The target is a UPF0033 domain-containing protein from Psychrosphaera.

Target sequence: MNSVYQFDARGLTCPLAFVLVKQQLLKKSTKSFVLDDDITLKNFVSYLKSENISFEQSVQGSDFNVEILD

Starting minibinder: RNLNLDDDDDDDEIREILKELAEHFPEWAEQILEEKGEDEAEEWFDRVMRQVSKHFREILDENGSEGARELAEDVIRAFEREFRKIIRKRR

Predicted structure:
């Protein structure tokens, strides 16, 4: 239940990256993700908004971090 | 999963991943074409095919069934057909 674990989907392009991060969120309750694909980020954020899931996103260089709130 | 069964559970998760990929591939291909253009979409398609093939072949060669391997190959062929339809439709 301590979700300090971050799922790392860097190096994967869409759609594989998206399917894996969605699986992590829904089946493994993972709350922290790092991505490096802008299309995957766009679609993951759109998915989170459509589900009314609160999140924060940030950028570190070419990496995108997404943290699920609450 | 409660039981950490490595053989059949991995096979089932691979099948679910492939199924979801196949359901959404046309939308993703059209999105890439629209946002990055045809040349970038061809490079993206090559990358997707290599990554999907490598990811599932490595897992399936160790632990997968012949049925899961055949499904992955069928899905890869379907992705190529769909991508070529999308490129042709745009022309």
């Amino acid at each position: 239940m301590n979700s300090v674990y971050q799922f790392d989907a860097r190096g994967l392009t869409c759609p594989l990256a998206f399917v894996l991060v969605k699986q992590q969120l829904l089946k493994k309750s993972t709350k922290s993700f790092v991505l490096d694909d802008d299309i995957t980020l766009k679609n993951f954020v759109s998915y989170l908004k459509s589900e009314n899931i609160s999140f924060e996103q940030s950028v570190q260089g070419s990496d995108f971090n997404v943290e699920i709130l609450d | 999963r409660n039981l950490n069964l490595d053989d059949d559970d991995d096979d089932d998760e691979i099948r679910e991943i492939l199924k979801e990929l196949a359901e959404h591939f046309p939308e993703w291909a059209e999105q890439i074409l629209e946002e990055k253009g045809e040349d970038e979409a061809e490079e993206w398609f090559d990358r997707v095919m290599r990554q999907v093939s490598k990811h599932f072949r490595e897992i399936l060669d160790e632990n997968g069934s012949e049925g899961a391997r055949e499904l992955a190959e069928d899905v890869i062929r379907a992705f190529e057909r769909e991508f070529r339809k999308i490129i042709r439709k745009r022309r």

Every structure here is a prediction, and each verdict on binding is computed from those models rather than measured.

Step 1 makes two substitutions in the binder, p.Glu20His and p.Lys36Tyr. Glu20, in the first helix, lies against the target's Val19 and forms a salt bridge with its Lys22, while Lys36 has no stable contact. The pair is predicted to diminish binding, and the starting design remains the baseline. The model cannot place the variant reliably, so there are no new contacts to read. Losing the negative charge beside Lys22 may matter, but either substitution could be responsible.

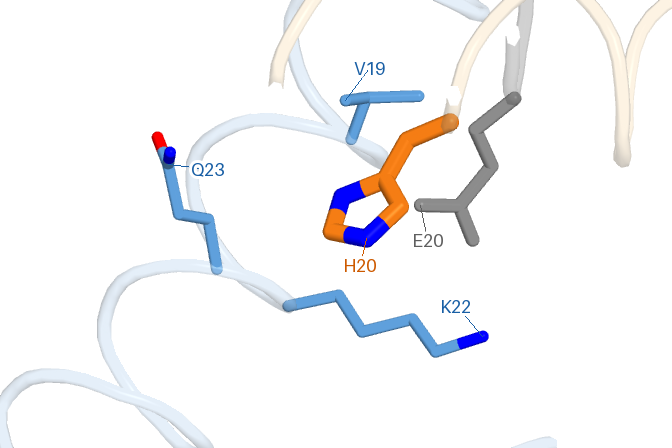
The p.Glu20His site with target Val19, Lys22 and Gln23, showing the old side chain in gray, the new one in orange and target residues in blue. Only one of the repeated predictions is pictured each time, with dashes for its possible hydrogen bonds; only those that persist from model to model count as bonds in the text.

Step 2 combines p.Glu20Gln with p.Val48Tyr. Glu20 has the contacts just described, and Val48, in the second helix, rests on the target's Thr13 and Pro15. This is predicted to boost binding, and the variant becomes the baseline. Gln20 stays on Val19 and hydrogen-bonds to Lys22, so a neutral partner for that lysine is workable. Tyr48 keeps valine's partners, and the binder's Trp44 now also packs against Thr13. An aromatic ring plausibly covers the proline better, though the two substitutions cannot be separated.

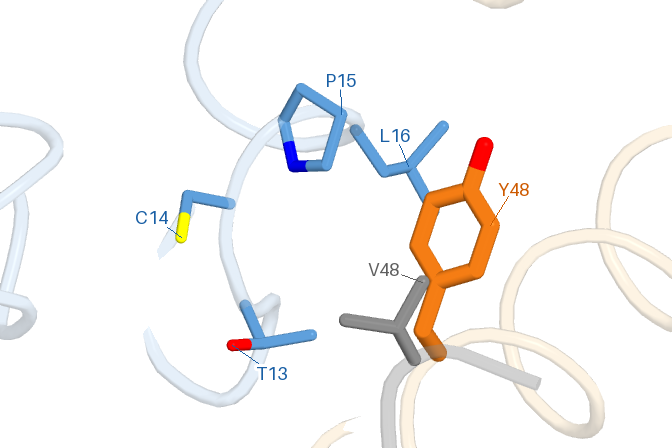
The p.Val48Tyr site with target Thr13, Cys14, Pro15 and Leu16.

Step 3 brings p.Glu13Ser, p.Gln31Asp and p.Trp44Thr. Glu13 pairs with the target's Lys28, Gln31 grazes its Ile39, and Trp44 packs on its Thr13 while hydrogen-bonding to the backbone of its Cys14. Together they are predicted to diminish binding greatly and are dropped. No trustworthy pose emerges. Threonine has neither the surface nor the reach of tryptophan, which makes it a likely culprit, but the loss of the salt bridge could contribute too.

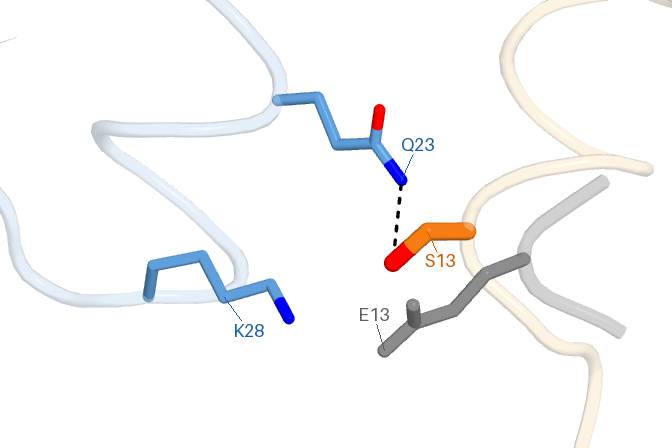
The p.Glu13Ser site with target Gln23 and Lys28.

Step 4 tries p.Leu21Val and p.Ile32Leu, both in the first helix. Leu21 sits among the target's Pro15, Leu16 and Val19, and Ile32 touches its Cys14. The prediction is for sharply diminished binding, so the baseline stands. Again the placement is too uncertain to inspect. Valine is shorter than leucine and less comfortable in a helix, so it may leave this hydrophobic patch poorly filled, although a role for Leu32 cannot be excluded.

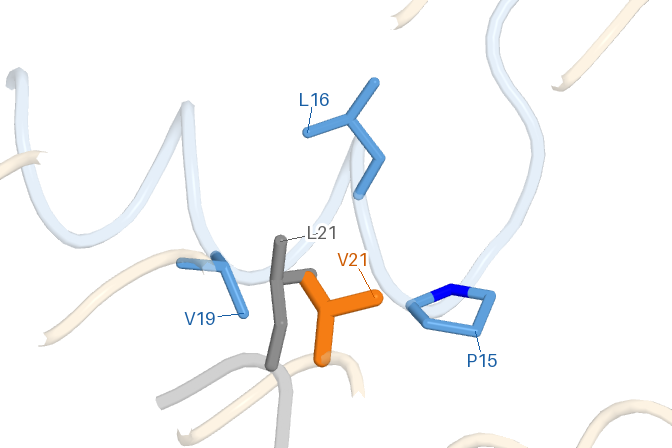
The p.Leu21Val site with target Pro15, Leu16 and Val19.

Step 5 pairs p.His24Asn with p.His55Phe. His24 packs against the target's Phe18, and His55 against its Leu20. Predicted binding is about unchanged, and neither is adopted. Phe55 reaches both Leu16 and Leu20, but Asn24 only brushes Val19, and the binder's Gln20 loses its hydrogen bond to Lys22. A gain at one site may offset a loss at the other, or both effects may simply be small.

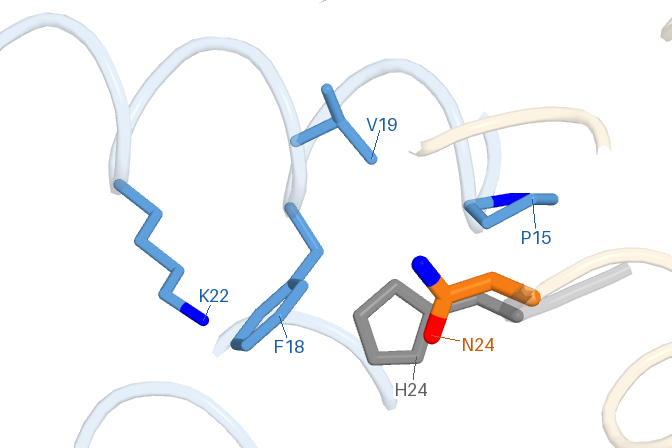
The p.His24Asn site with target Pro15, Phe18, Val19 and Lys22.

Step 6 introduces p.Trp28Ser and p.Glu40Arg. Trp28, in the first helix, spreads across the target's Cys14, Pro15, Phe18, Ile39, Thr40 and Asn43, whereas Glu40, in the second, makes no lasting contact. The combination is predicted to boost binding greatly and is the new baseline. Ser28 touches only Pro15, Arg40 still has no steady partner, and the binder's Glu13 gains a hydrogen bond to the target's Gln23. The contacts alone do not explain so large a gain. Perhaps the bulky indole keeps the helices from seating well, or the charge reversal helps this acidic binder indirectly. Either way, a residue that touches a lot of the target is not necessarily indispensable.

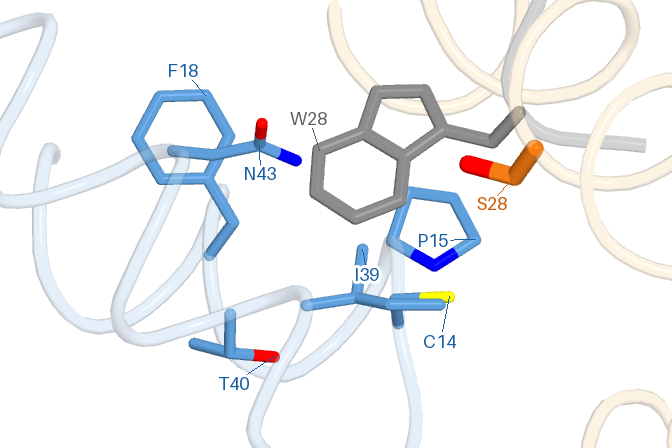
The p.Trp28Ser site with target Cys14, Pro15, Phe18, Ile39, Thr40 and Asn43.

Step 7 applies p.Ile17Val and p.Tyr48Leu. Ile17, in the first helix, contacts the target's Val19, Leu20 and Gln23, and Tyr48 covers its Thr13 and Pro15. Binding is predicted to diminish, and both are discarded. Val17 retains only Val19. Leu48 keeps tyrosine's partners, yet the binder's Trp44 loses a hydrogen bond to Thr13 and its Val52 comes away from Leu16. The smaller side chains seem to loosen the fit of both helices.

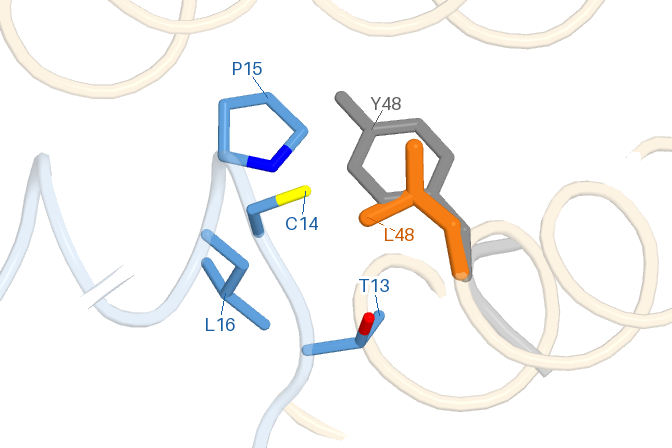
The p.Tyr48Leu site with target Thr13, Cys14, Pro15 and Leu16.

Step 8 consists of p.Glu13Arg and p.Arg47His. Glu13 hydrogen-bonds to the target's Gln23 and forms a salt bridge with its Lys28, while Arg47 hydrogen-bonds to the backbone of its Gly11. These substitutions are predicted to diminish binding and go no further. Arg13 ends up near the target's Lys27, trading attraction for likely repulsion. His47 packs on Thr13 and no longer bonds to Gly11, probably for lack of reach. Each change removes a polar interaction, and both may share the cost.

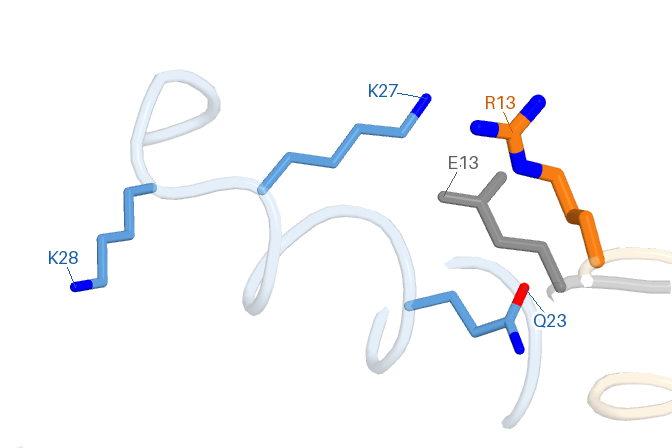
The p.Glu13Arg site with target Gln23, Lys27 and Lys28.

Step 9 groups p.Ile32Val, p.His55Phe and p.Lys85Arg. Ile32 now rests on the target's Ile39 and His55 on its Leu20, and Lys85, in the third helix, has no regular contact. The trio is predicted to boost binding, and all are carried into the baseline. Val32 only skims Cys14 and Ile39, while the binder's Gln31 gains packing on Ile39 and its Trp44 on Cys14. Phe55 stays on Leu20, and Arg85 remains uninvolved. Trimming position 32 may let its neighbors settle closer, and phenylalanine is a natural partner for leucine, but no single substitution can claim the gain.

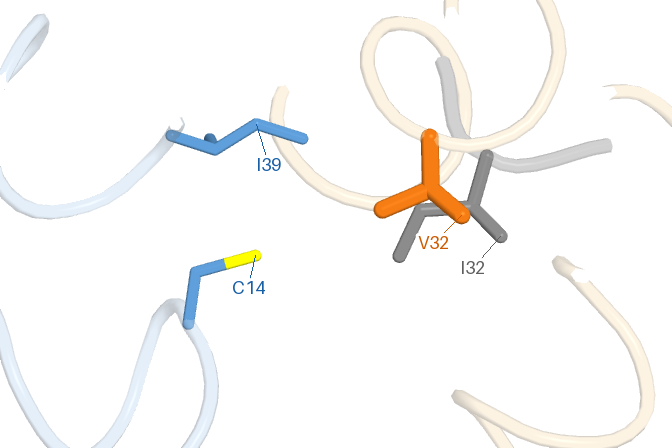
The p.Ile32Val site with target Cys14 and Ile39.

Step 10 takes p.Asn2Pro with p.Tyr48Leu. Asn2, in the N-terminal loop, has no steady hold on the target, and Tyr48 now lies across the target's Thr13, Cys14 and Pro15. Diminished binding is the prediction, leaving the baseline in place. Pro2 makes no stable contact either. Leu48 misses Cys14, and the binder's Val52 again loses Leu16. Position 48 is the likelier cause, since leucine cannot match the broad face of the ring.

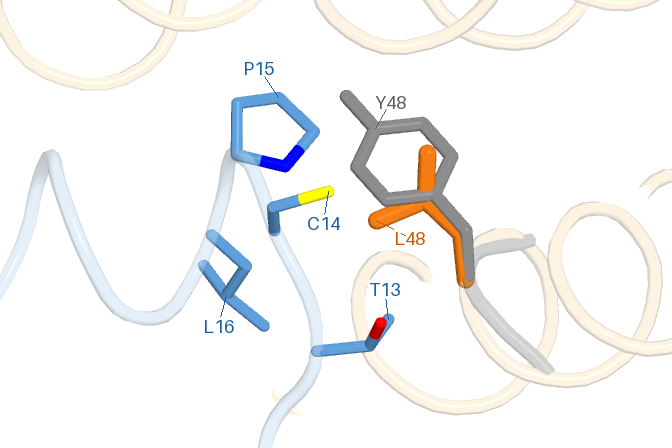
The p.Tyr48Leu site with target Thr13, Cys14, Pro15 and Leu16.

Step 11 returns to p.Ile17Val plus p.Tyr48Leu on the current baseline. Here Ile17 packs on the target's Val19 and Leu20, and Tyr48 on its Thr13, Cys14 and Pro15. As before, the pair is predicted to diminish binding and is set aside. Val17 falls short of Leu20, Leu48 gives up Cys14, and the binder's Val52 parts from Leu16. That loss recurs whenever position 48 is leucine, suggesting that tyrosine also helps position the next turn of the helix.

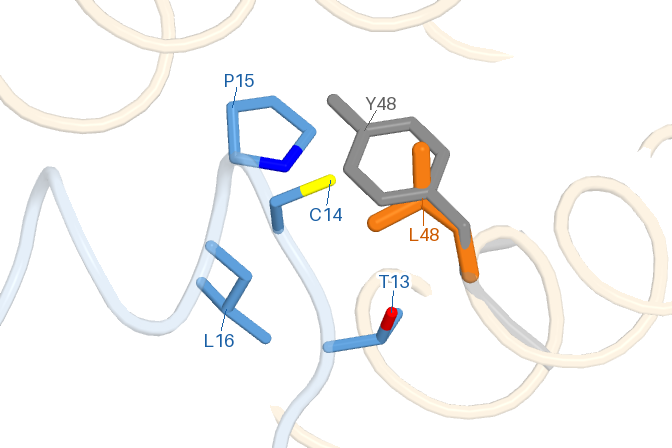
The p.Tyr48Leu site beside the target's Thr13, Cys14, Pro15 and Leu16.

Step 12 makes p.Asp7Ile and p.Asp11Glu early in the first helix, where neither aspartate engages the target consistently. The predicted effect on binding is negligible, and the baseline is retained. The replacements find no partners either, which probably explains why even exchanging a charge for a hydrophobic group matters so little.

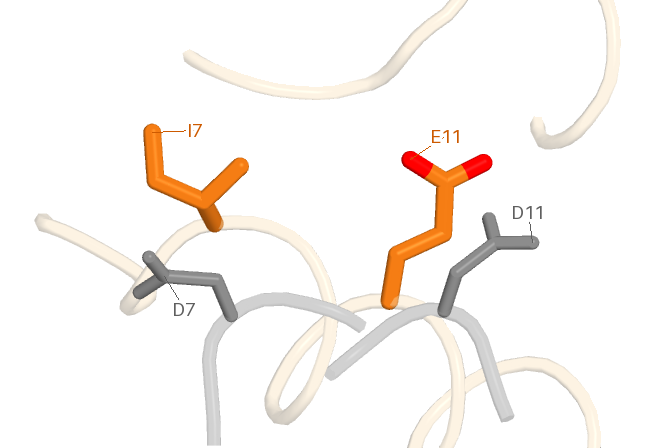
The p.Asp7Ile and p.Asp11Glu sites, with no target residue near enough to draw.

Step 13 couples p.His24Asn with p.Glu80Arg. His24 now packs on the target's Pro15 and Phe18 and hydrogen-bonds to its Lys22, while Glu80, in the third helix, has no stable contact. Binding is predicted to hold roughly level, and the substitutions are not kept. Asn24 preserves the packing without the hydrogen bond, and Arg80 gains no partner. Together with step 5, this suggests that position 24 does not depend on histidine.

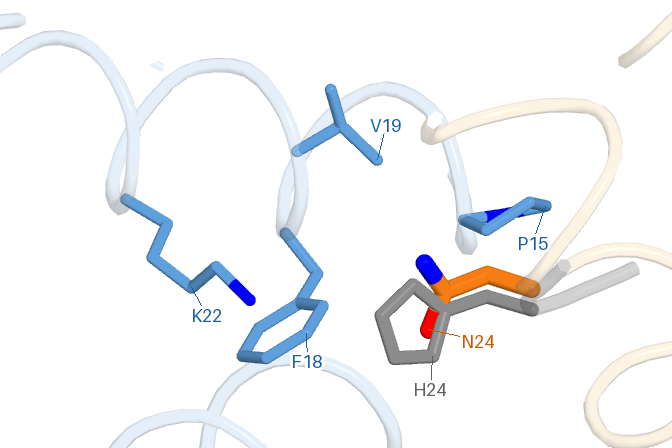
The p.His24Asn site with target Pro15, Phe18, Val19 and Lys22.

Step 14 tests p.Ile17Val with p.Phe25Trp. Ile17 lies on the target's Val19 and Leu20, and Phe25, further along the same helix, just grazes its Pro15. This pairing is predicted to diminish binding severely and is rejected. Val17 makes only glancing contact with Val19 and Gln23, and Trp25 gets no better hold on Pro15. Weaker packing at position 17 fits the earlier valine variants, and the larger ring at 25 might also crowd the binder's own helices.

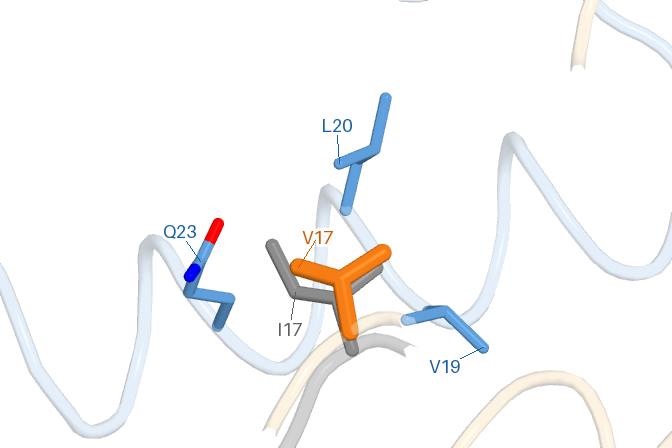
The p.Ile17Val site with target Val19, Leu20 and Gln23.

Step 15 involves p.Asp6Asn in the first helix and p.Glu42Arg in the second. Neither original residue keeps contact with the target. Predicted binding hardly moves, so the baseline stays. Asn6 and Arg42 are equally uninvolved, which suggests that making the binder less acidic is not enough by itself to help.

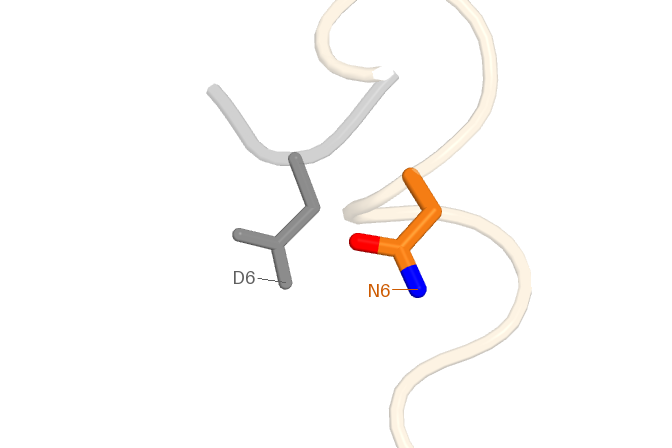
The p.Asp6Asn site, with no target residue close enough to show.

Step 16 makes p.Asn2Pro and p.Asn4Ala in the N-terminal loop, along with p.Asp12Ala in the first helix. None of these positions has a steady target partner. The set is predicted to leave binding much as it is, and is not carried forward. The new residues also stay out of the interface. Since Pro2 is tolerated here, Leu48 looks all the more likely to explain the loss in step 10.

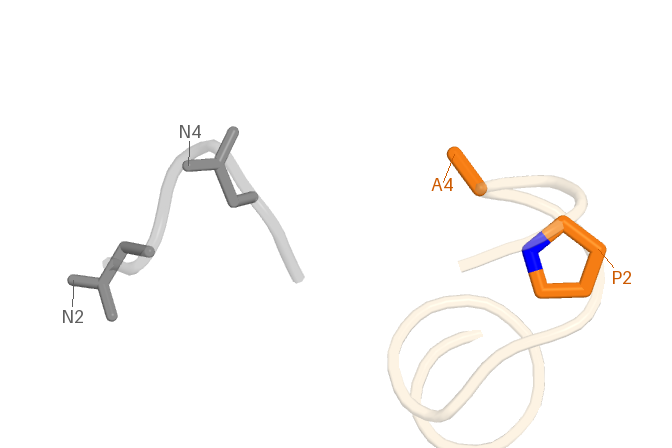
The p.Asn4Ala and p.Asn2Pro sites, with the old binder laid onto the new pose and no target residue near enough to draw.

Step 17 combines p.Gln20Lys and p.Trp44Leu. Gln20 packs on the target's Val19 and hydrogen-bonds to its Lys22. Trp44 packs on the target's Thr13 and Cys14, hydrogen-bonding to Thr13 and to the Cys14 backbone. The result is a large predicted drop in binding, and the baseline holds. The pose shifts, and neither new residue keeps a stable contact. The binder's His24 also loses Pro15 and Lys22, and its Tyr48 loses Thr13. Lys20 would bring positive charge toward Lys22, and leucine has no side-chain hydrogen-bond donor, so either could unseat the binder.

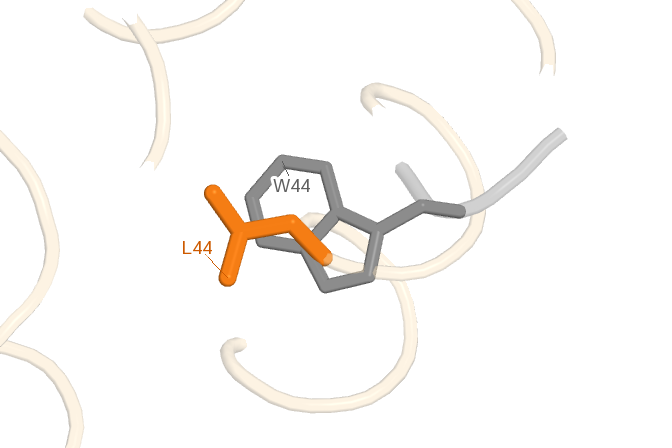
The p.Trp44Leu site, with the old binder laid onto the new pose and no target residue close enough to show.

The best design overall comes from step 9 and carries p.Glu20Gln, p.Trp28Ser, p.Ile32Val, p.Glu40Arg, p.Val48Tyr, p.His55Phe and p.Lys85Arg. Its interface is modelled with confidence, and it is predicted to bind far better than the starting design.

Its sequence: RNLNLDDDDDDDEIREILKQLAEHFPESAEQVLEEKGEDRAEEWFDRYMRQVSKFFREILDENGSEGARELAEDVIRAFEREFRRIIRKRR

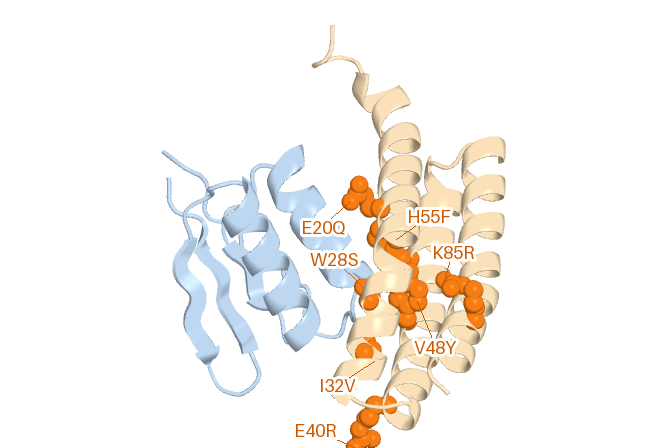
The whole final complex, with the target in pale blue, the binder in pale orange and side chains that differ from the start as orange spheres.

For this target, the predictions favor a binder that covers the hydrophobic patch of Pro15, Leu16, Val19 and Leu20 while gripping the loop from Gly11 to Cys14. The binder's Ile17, Leu21, Val52 and Phe55 serve the patch, and every variant with valine at 17 or 21 fares worse. At the loop, the models prefer large aromatics, with tyrosine at binder position 48 and tryptophan at 44, where it supplies both packing and hydrogen bonds. The binder's Arg47 and Gln51 add long polar side chains that reach the loop's backbone.

Around the edge, the predictions favor a hydrogen-bond acceptor such as glutamine at binder position 20, facing the target's Lys22, and smaller residues at 28 and 32. In the best model, the binder's Gln31 hydrogen-bonds to the target's Asn43, and its Glu35 and Lys36 form salt bridges with the target's Lys42 and Asp38, respectively. The changes to avoid are positive charge at binder positions 13 and 20, near the target's lysines, and smaller side chains at 17, 21, 44 and 48, while the substitutions tried near the N-terminus appear to offer little. Because the substitutions always come in groups, these preferences are inferences, firmest where a pattern repeats.